Researcher: The target is acyl carrier protein: MLEQIKKMVADNLGVEESKITENASFKDDLGADSLDLFELTMALEDEYGIEIPSEDLEKIVTVGDVVEYVNAHKE

The starting binder is an antibody Fv, numbered sequentially along each chain: VH: EVQLLESGGGLVQPGGSLRLSCAASGFTFDKYRRSWVRQAPGKGLEWVSAISRRGRVAYYADSVKGRFTISRDNSKNTLYLQMNSLRAEDTAVYYCARPIRSRRKRSELWGRGTLVTVSS VL: QSVLTQPPSVSAAPGQKVTISCSGSSSDLGFYARSWYQQLPGTAPKLLIYDSNIRPSGIPDRFSGSKSGTSATLGITGLQTGDEADYYCGTGDILSRAWVFGGGTKLTVL

Modelled complex:
């Protein structure tokens, strides 16, 4: 799961996969902006067939947060 | 050469329906989100809707929610916009757009637009 | 629900520099990146700038973007008569799941 999420983050943010760690913050460590997060959110929902409410998006800060969220909500 | 071509515009009465199409050519199976953007005569750009690469996720502007449905048929490389309960304020040129990505660079491809006129 | 504000018009002479501002109304200061679009008369829009300061391939370096706080700026140097167009900023608003355009700025080259 983590490696799959890392590839999606790299593809959608245009960041080297080597810079992506479980503890990496999208804003502070990966330099993601509102467009990057818009694209990534749509990609995650599309790939895993999930819907992420805005209140949950506000709690997702790191790559690890995404992995945990997807694992808890996929299917 | 990659191109997008919108079609299906025309004159329709308020309350009517139209279905717009956006055919893509010059590239294989689409890997990108697709979007509709409209521009009322003499006005600015207004984003209408976007759909994910597989079509599982669609987002809509508040002004069209519940009336418009975006869809795609990836086997035909075609994007659609079903417009129901049309209003005069929906009168616009409708563009389809998609991102173009190379490794570290982005761009966007836009069609030429199709005119929808909602009038009695 | 973000609102992007642009001046309705700007003008400058050929060869000069002009800037076009794009201000966000969101309380999330400094977060929103801006895309910039050029629309020549009678044509579809074209992406000029994304991620606030990056040019797509084929866009000349006399077009530049920057961001400070809630504002973004498109800069155009060495103005040419062919630069007369409408210019739009845009951004993604992830909380509302929407893309937002500014009202547009008409550039006149006199």
């Amino acid at each position: 799961m983590l490696e799959q999420i890392k590839k999606m983050v790299a593809d959608n943010l245009g960041v080297e996969e080597s810079k992506i760690t479980e503890n990496a913050s999208f804003k502070d460590d990966l330099g993601a902006d509102s467009l990057d997060l818009f694209e990534l959110t749509m990609a995650l929902e599309d790939e895993y067939g999930i819907e992420i409410p805005s209140e949950d998006l506000e709690k997702i800060v790191t790559v690890g947060d995404v992995v945990e969220y997807v694992n808890a909500h996929k299917e | 050469e990659v191109q997008l071509l919108e079609s299906g515009g025309g004159l329709v009465q308020p309350g009517g329906s139209l279905r717009l199409s956006c055919a893509a050519s010059g590239f294989t199976f689409d890997k990108y989100r697709r979007s509709w953007v409209r521009q009322a005569p003499g006005k600015g750009l207004e984003w209408v809707s976007a759909i994910s690469r597989r079509g599982r996720v669609a987002y809509y502007a508040d002004s069209v929610k519940g009336r418009f449905t975006i869809s795609r048929d990836n086997s035909k490389n075609t994007l659609y916009l079903q417009m129901n309960s049309l209003r005069a304020e929906d009168t616009a040129v409708y563009y389809c757009a998609r991102p173009i990505r190379s490794r570290r660079k982005r761009s966007e491809l836009w069609g030429r637009g199709t005119l929808v006129t909602v009038s009695s | 629900q973000s609102v992007l504000t642009q001046p309705p018009s700007v003008s400058a002479a050929p060869g000069q520099k002009v800037t076009i501002s794009c201000s966000g109304s969101s309380s999330d200061l400094g977060f929103y990146a801006r895309s910039w679009y050029q629309q020549l008369p009678g044509t579809a829009p074209k992406l000029l700038i994304y991620d606030s300061n990056i040019r797509p391939s084929g866009i000349p370096d006399r077009f530049s973007g920057s961001k400070s706080g809630t504002s973004a700026t498109l800069g155009i140097t060495g103005l040419q008569t062919g630069d007369e167009a409408d210019y739009y900023c845009g951004t993604g608003d992830i909380l509302s799941r929407a893309w937002v355009f500014g009202g547009g700025t008409k550039l006149t080259v006199l």

What is the site like?

Modeller: It is mostly helical, with exposed hydrophobic residues L35, L37, F38 and M42 among acidic D33, D36, E39, E45 and D46. Every structure and binding effect here comes from computation, not measurement.

Researcher: Do heavy-chain R33K and light-chain R97V improve or worsen predicted binding?

Modeller: They worsen it. R33 in CDR-H1 forms a salt bridge with target E39, while R97 in CDR-L3 pairs with target E45 and hydrogen-bonds to the I52 backbone. The candidate has no reliable placement. Lysine keeps the charge and valine cannot, so I suspect R97V.

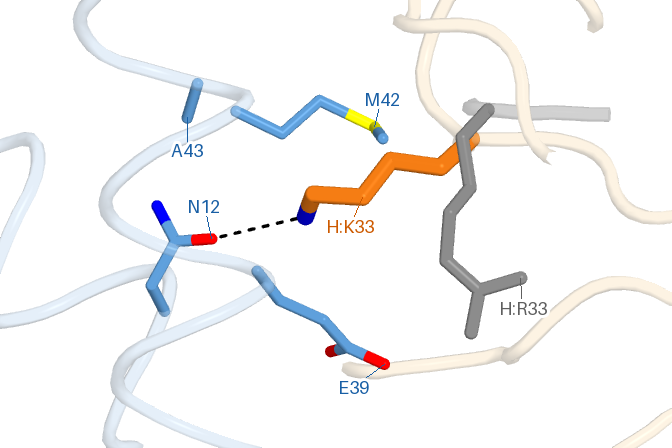
Heavy-chain R33K near target E39 and M42, with the old side chain gray, the new one orange and target residues blue. Dashes in these pictures mark polar contacts in a single prediction; the text counts only contacts that most of the models share.

Researcher: In which direction do heavy-chain R104W and light-chain D28W push predicted binding?

Modeller: Nowhere much. From making little contact, the CDR-H3 position comes to rest on target D11 and G14, and the CDR-L1 position on E58. Heavy-chain R33 and R106 lose packing, perhaps offsetting the gains.

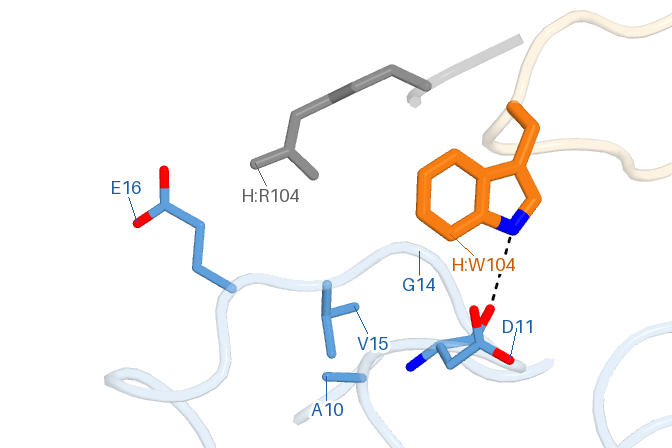
Heavy-chain R104W near target D11, G14 and V15.

Researcher: Would heavy-chain I51L with light-chain R97Y be worth keeping?

Modeller: No, predicted binding declines. I51 in CDR-H2 only grazes target M42, whereas tyrosine gives up the charge facing target E45. That seems the likelier reason the pose becomes uncertain.

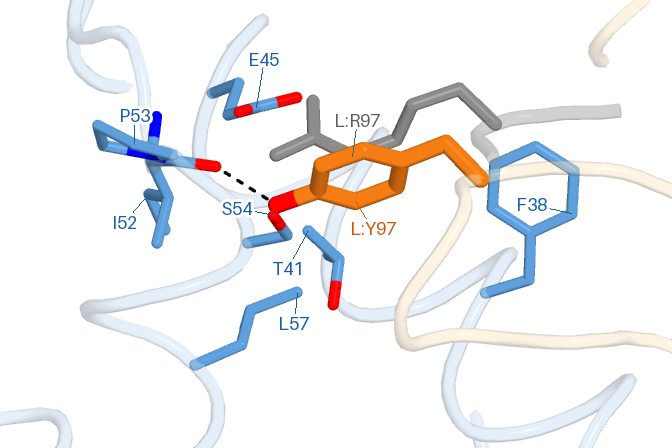
Light-chain R97Y near target E45 and I52.

Researcher: Are heavy-chain S52I and Y59R a predicted improvement over the baseline?

Modeller: No, a step backward. In CDR-H2, S52 hydrogen-bonds to target D46, while Y59 lies against F38 and M42 and bonds to E45. Isoleucine has no hydroxyl, and arginine merely brushes M42. The pose shifts, and heavy-chain R54 and R56 lose their backbone bonds to D46.

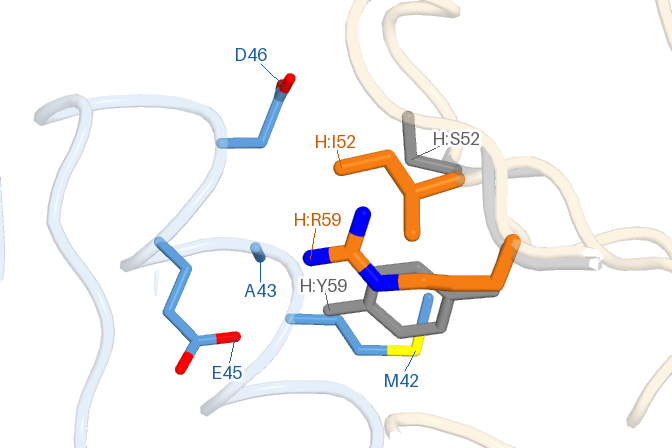
Heavy-chain Y59R and S52I near target M42, E45 and D46, with the old binder laid onto the new pose.

Researcher: Are light-chain D93W and R97W predicted to improve on the baseline?

Modeller: No, they set it back. D93 in CDR-L3 has no lasting contact to lose, but the partner for target E45 disappears again, and no dependable pose emerges. Bulky rings apparently cannot replace that charge.

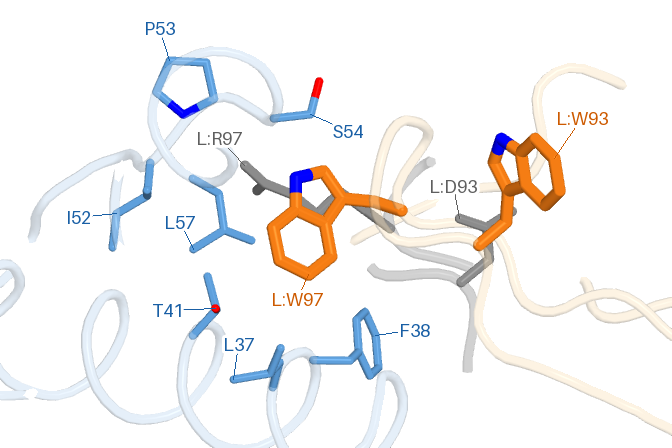
Light-chain R97W and D93W near target F38, T41 and I52.

Researcher: Is light-chain F31D with R97K an upgrade?

Modeller: Yes, a predicted upgrade, and both edits enter the baseline. Lysine preserves the bonds to target E45 and I52. In CDR-L1, aspartate gives up phenylalanine's packing against target K27 and L37, only skimming K27. Heavy-chain A50 gains contact with F38, but the contacts don't clearly explain the improvement.

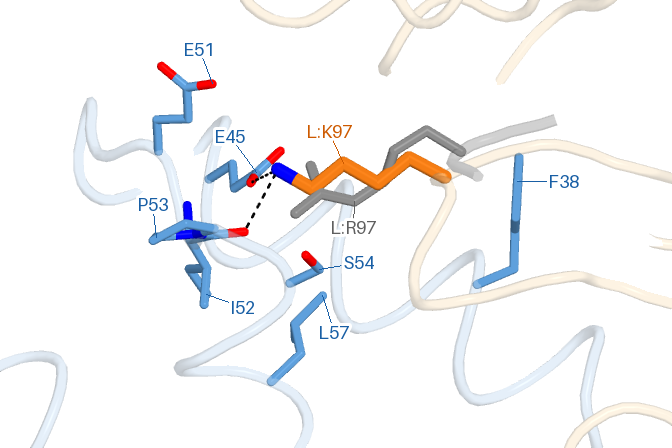
Light-chain R97K near target E45 and I52.

Researcher: Do heavy-chain S52T and P99L improve or worsen predicted binding?

Modeller: They worsen it. Threonine keeps the bond to target D46 but loses M42, and leucine in CDR-H3 loses proline's faint touch on E39. The pose moves and packing on target F38 thins. Even an extra methyl may crowd position 52.

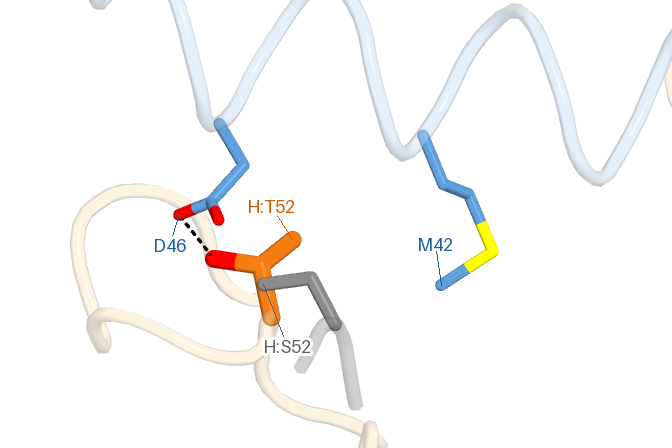
Heavy-chain S52T beside target M42 and D46.

Researcher: Which way do heavy-chain S52R and R106N push predicted binding?

Modeller: Sharply downward. Arginine replaces the small serine beside target M42 and D46, and asparagine removes the CDR-H3 charge paired with target D33 and D36. No credible pose remains. Crowding could outweigh arginine's attraction to this acidic surface.

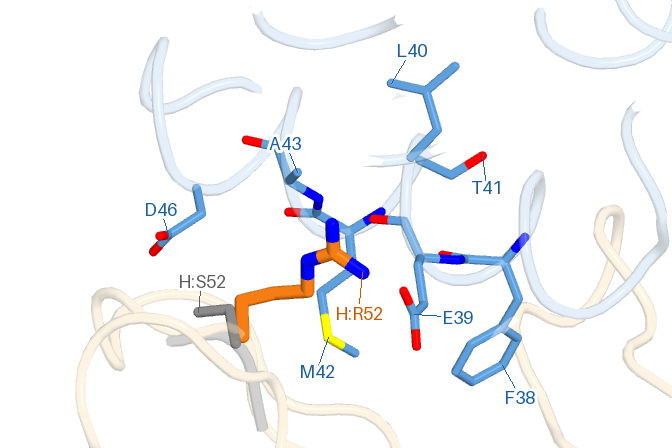
Heavy-chain S52R near target M42 and D46, with the candidate laid onto the earlier design's pose.

Researcher: Would light-chain G92A and W99Y be worth keeping?

Modeller: Yes, predicted binding improves greatly, and both join the baseline. In CDR-L3, glycine offers only a backbone bond to target S34, whereas alanine nestles against L35 and F38. Tyrosine relinquishes tryptophan's contact with L35. The methyl plausibly fills a small hydrophobic gap, though neither edit is tested alone.

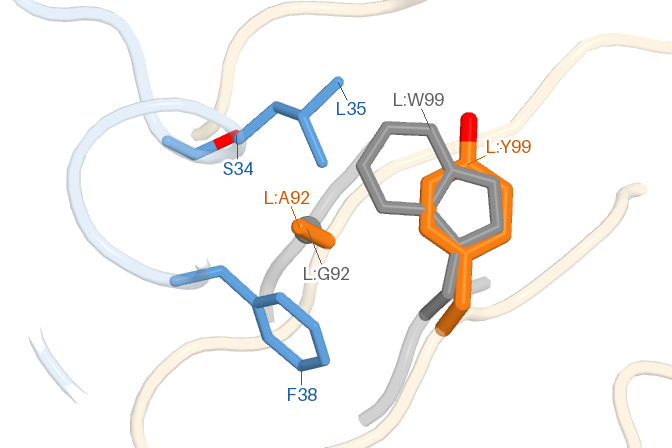
Light-chain G92A and W99Y near target S34, L35 and F38.

Researcher: Is heavy-chain Y59F with light-chain A92R a predicted improvement?

Modeller: No, a large step backward. Phenylalanine lacks the hydroxyl that bonds to target E45, and arginine puts a long, charged side chain where alanine meets L35 and F38. Either could explain why the binder finds no trustworthy position.

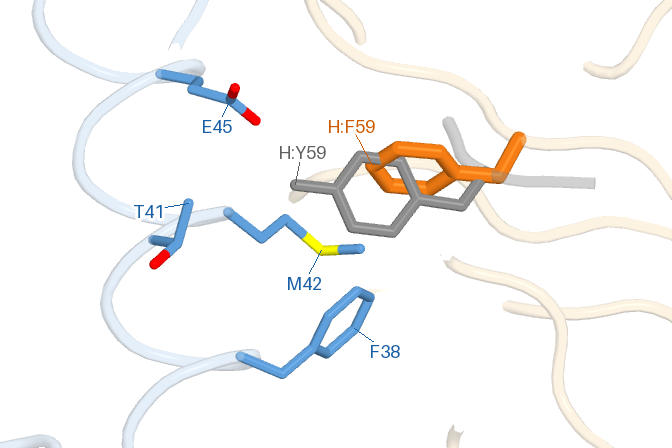
Heavy-chain Y59F near target F38, M42 and E45.

Researcher: Are heavy-chain R33L and R106H predicted to beat the baseline?

Modeller: No, they are roughly equal. Leucine keeps contact with target M42 but drops the E39 salt bridge, and histidine lets go of D33, D36 and L35. These salt bridges look dispensable, perhaps because they compete with water.

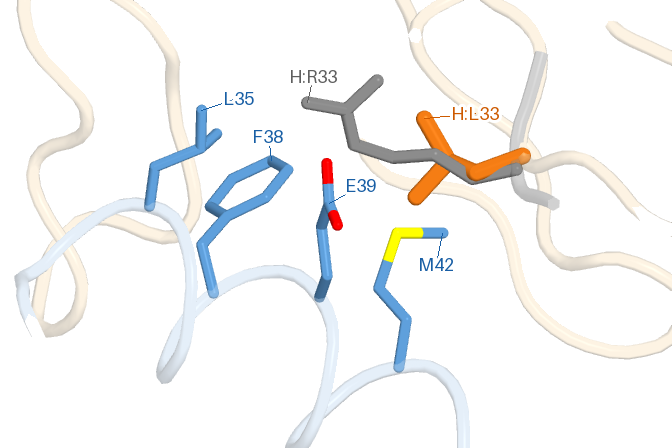
Heavy-chain R33L near target E39 and M42.

Researcher: Is heavy-chain K31A with G55W an upgrade?

Modeller: No, a predicted downgrade. Position 31 in CDR-H1 makes no stable contact either way, and position 55 in CDR-H2 still just grazes target D46. The contacts don't explain it, though the turn may need glycine's flexibility.

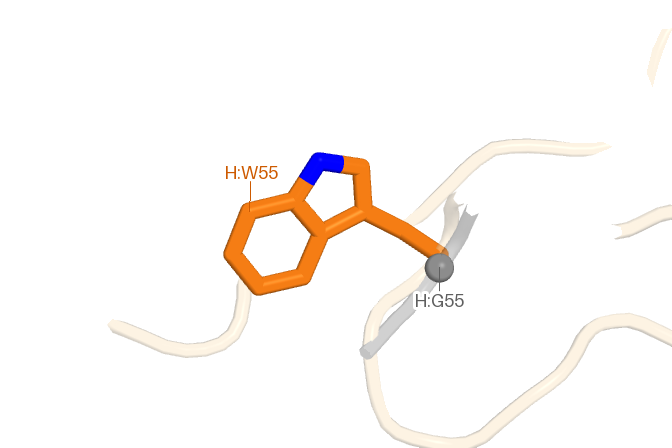
Heavy-chain G55W, with no target residue close enough to be drawn.

Researcher: Do light-chain Y32F and I94L improve or worsen predicted binding?

Modeller: Neither; they look neutral. The CDR-L1 ring rests on target S34 with or without its hydroxyl. In CDR-L3, leucine keeps target L37 and trades S34 for T41 and L57, apparently an even exchange.

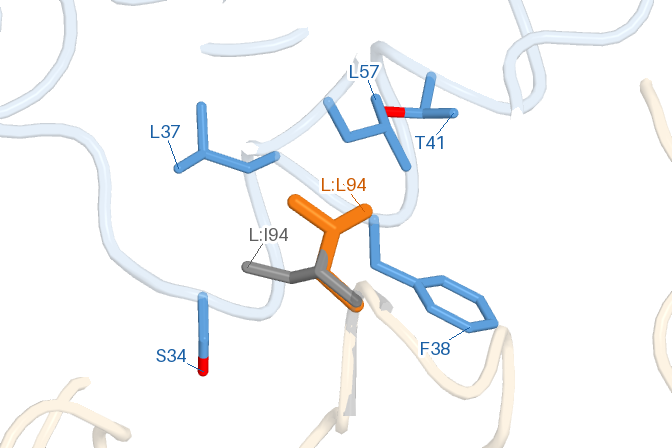
Light-chain I94L near target S34, L37, T41 and L57.

Researcher: Where do heavy-chain R33A and R53A push predicted binding?

Modeller: It stays about level. Position 33 releases target E39 and M42, and position 53 in CDR-H2 loses its hydrogen bond to N12. Heavy-chain R106 switches from target D33 to E39, possibly compensating.

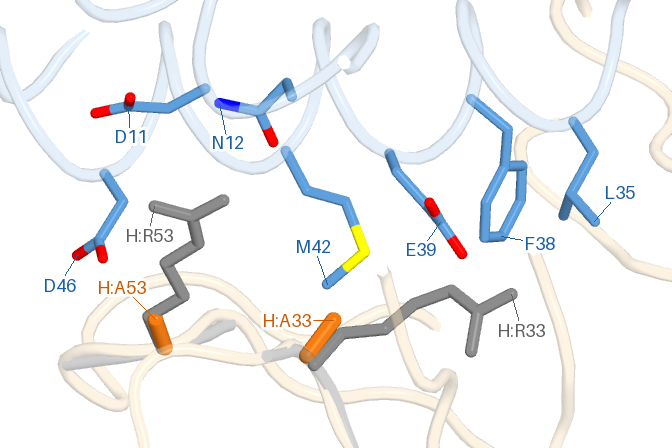
Heavy-chain R33A and R53A near target N12, E39 and M42.

Researcher: Would heavy-chain R54N and R56K be worth keeping?

Modeller: Not especially; predicted binding barely changes. Both CDR-H2 positions still grip target D46 through their backbones. Asparagine exchanges the E47 salt bridge for a hydrogen bond to D46, and lysine loses arginine's bond to the D46 backbone. The loop's shape seems to matter more than these side chains.

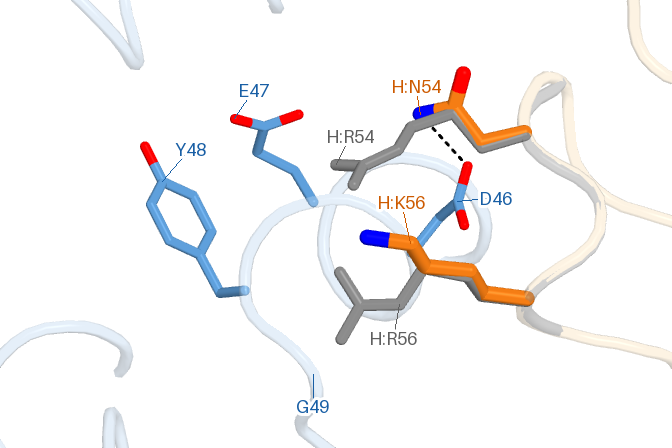
Heavy-chain R54N and R56K near target D46 and E47.

Researcher: Are light-chain I94V and A98V a predicted improvement over the baseline?

Modeller: Yes, an improvement, and both are carried forward. V94 retains target S34 and L37 and adds F38, while position 98, also in CDR-L3, still only skims F38. The shorter side chain at 94 may let the loop sit closer, but the credit cannot be separated.

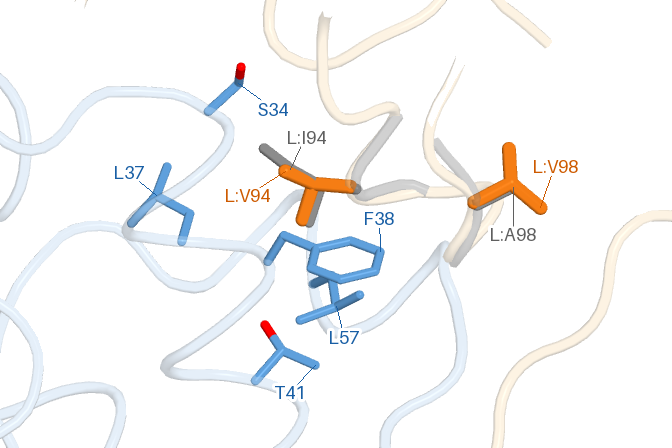
Light-chain I94V and A98V near target S34, L37 and F38.

Researcher: Are light-chain T91P and V94L predicted to improve on the baseline?

Modeller: No, they fall far behind. Proline removes the CDR-L3 hydrogen bond to target S34, and leucine exchanges S34 and F38 for L57. Since leucine is tolerated in an earlier candidate, proline is the stronger suspect, perhaps by distorting the loop.

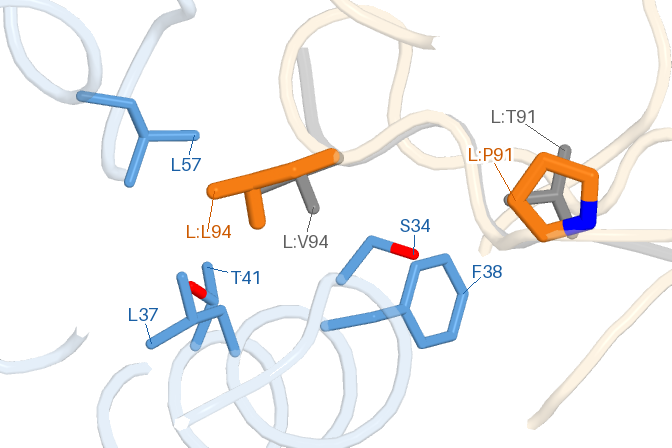
Light-chain V94L and T91P near target S34, L37, F38 and L57.

Researcher: Which design is best overall?

Modeller: The one with light-chain F31D, G92A, I94V, R97K, A98V and W99Y, and an unchanged heavy chain. Its modelled interface is confident, and it is predicted to bind far better than the start: VH: EVQLLESGGGLVQPGGSLRLSCAASGFTFDKYRRSWVRQAPGKGLEWVSAISRRGRVAYYADSVKGRFTISRDNSKNTLYLQMNSLRAEDTAVYYCARPIRSRRKRSELWGRGTLVTVSS VL: QSVLTQPPSVSAAPGQKVTISCSGSSSDLGDYARSWYQQLPGTAPKLLIYDSNIRPSGIPDRFSGSKSGTSATLGITGLQTGDEADYYCGTADVLSKVYVFGGGTKLTVL

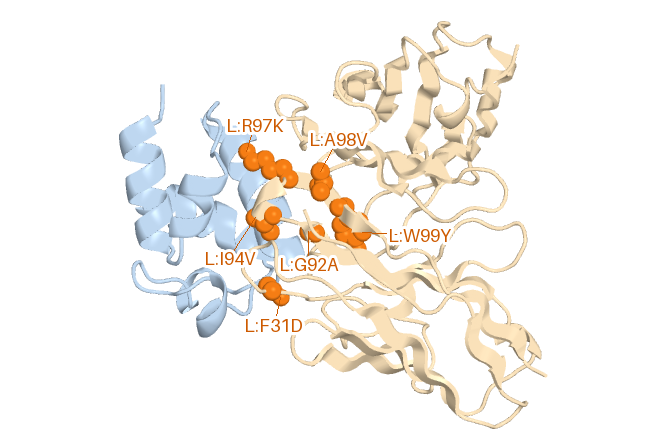
The final complex, with the target pale blue, the binder pale orange and side chains that differ from the start as orange spheres.

Researcher: What does this target want from a binder?

Modeller: As all edits come in pairs, individual roles are inferred. The predictions favor compact hydrophobic side chains at light-chain 92 and 94 against target L35, L37 and F38, threonine at light-chain 91 for target S34, and a positive charge at light-chain 97 for target E45. On the heavy chain, they favor small S52 and the CDR-H2 backbone holding target D46, with Y59 covering F38 and M42 and bonding to E45. Heavy-chain arginines 33, 53, 54, 56 and 106 look replaceable in some combinations. The predictions argue against bulk at heavy-chain 52 and 55 or light-chain 92, proline at light-chain 91, and an uncharged light-chain 97.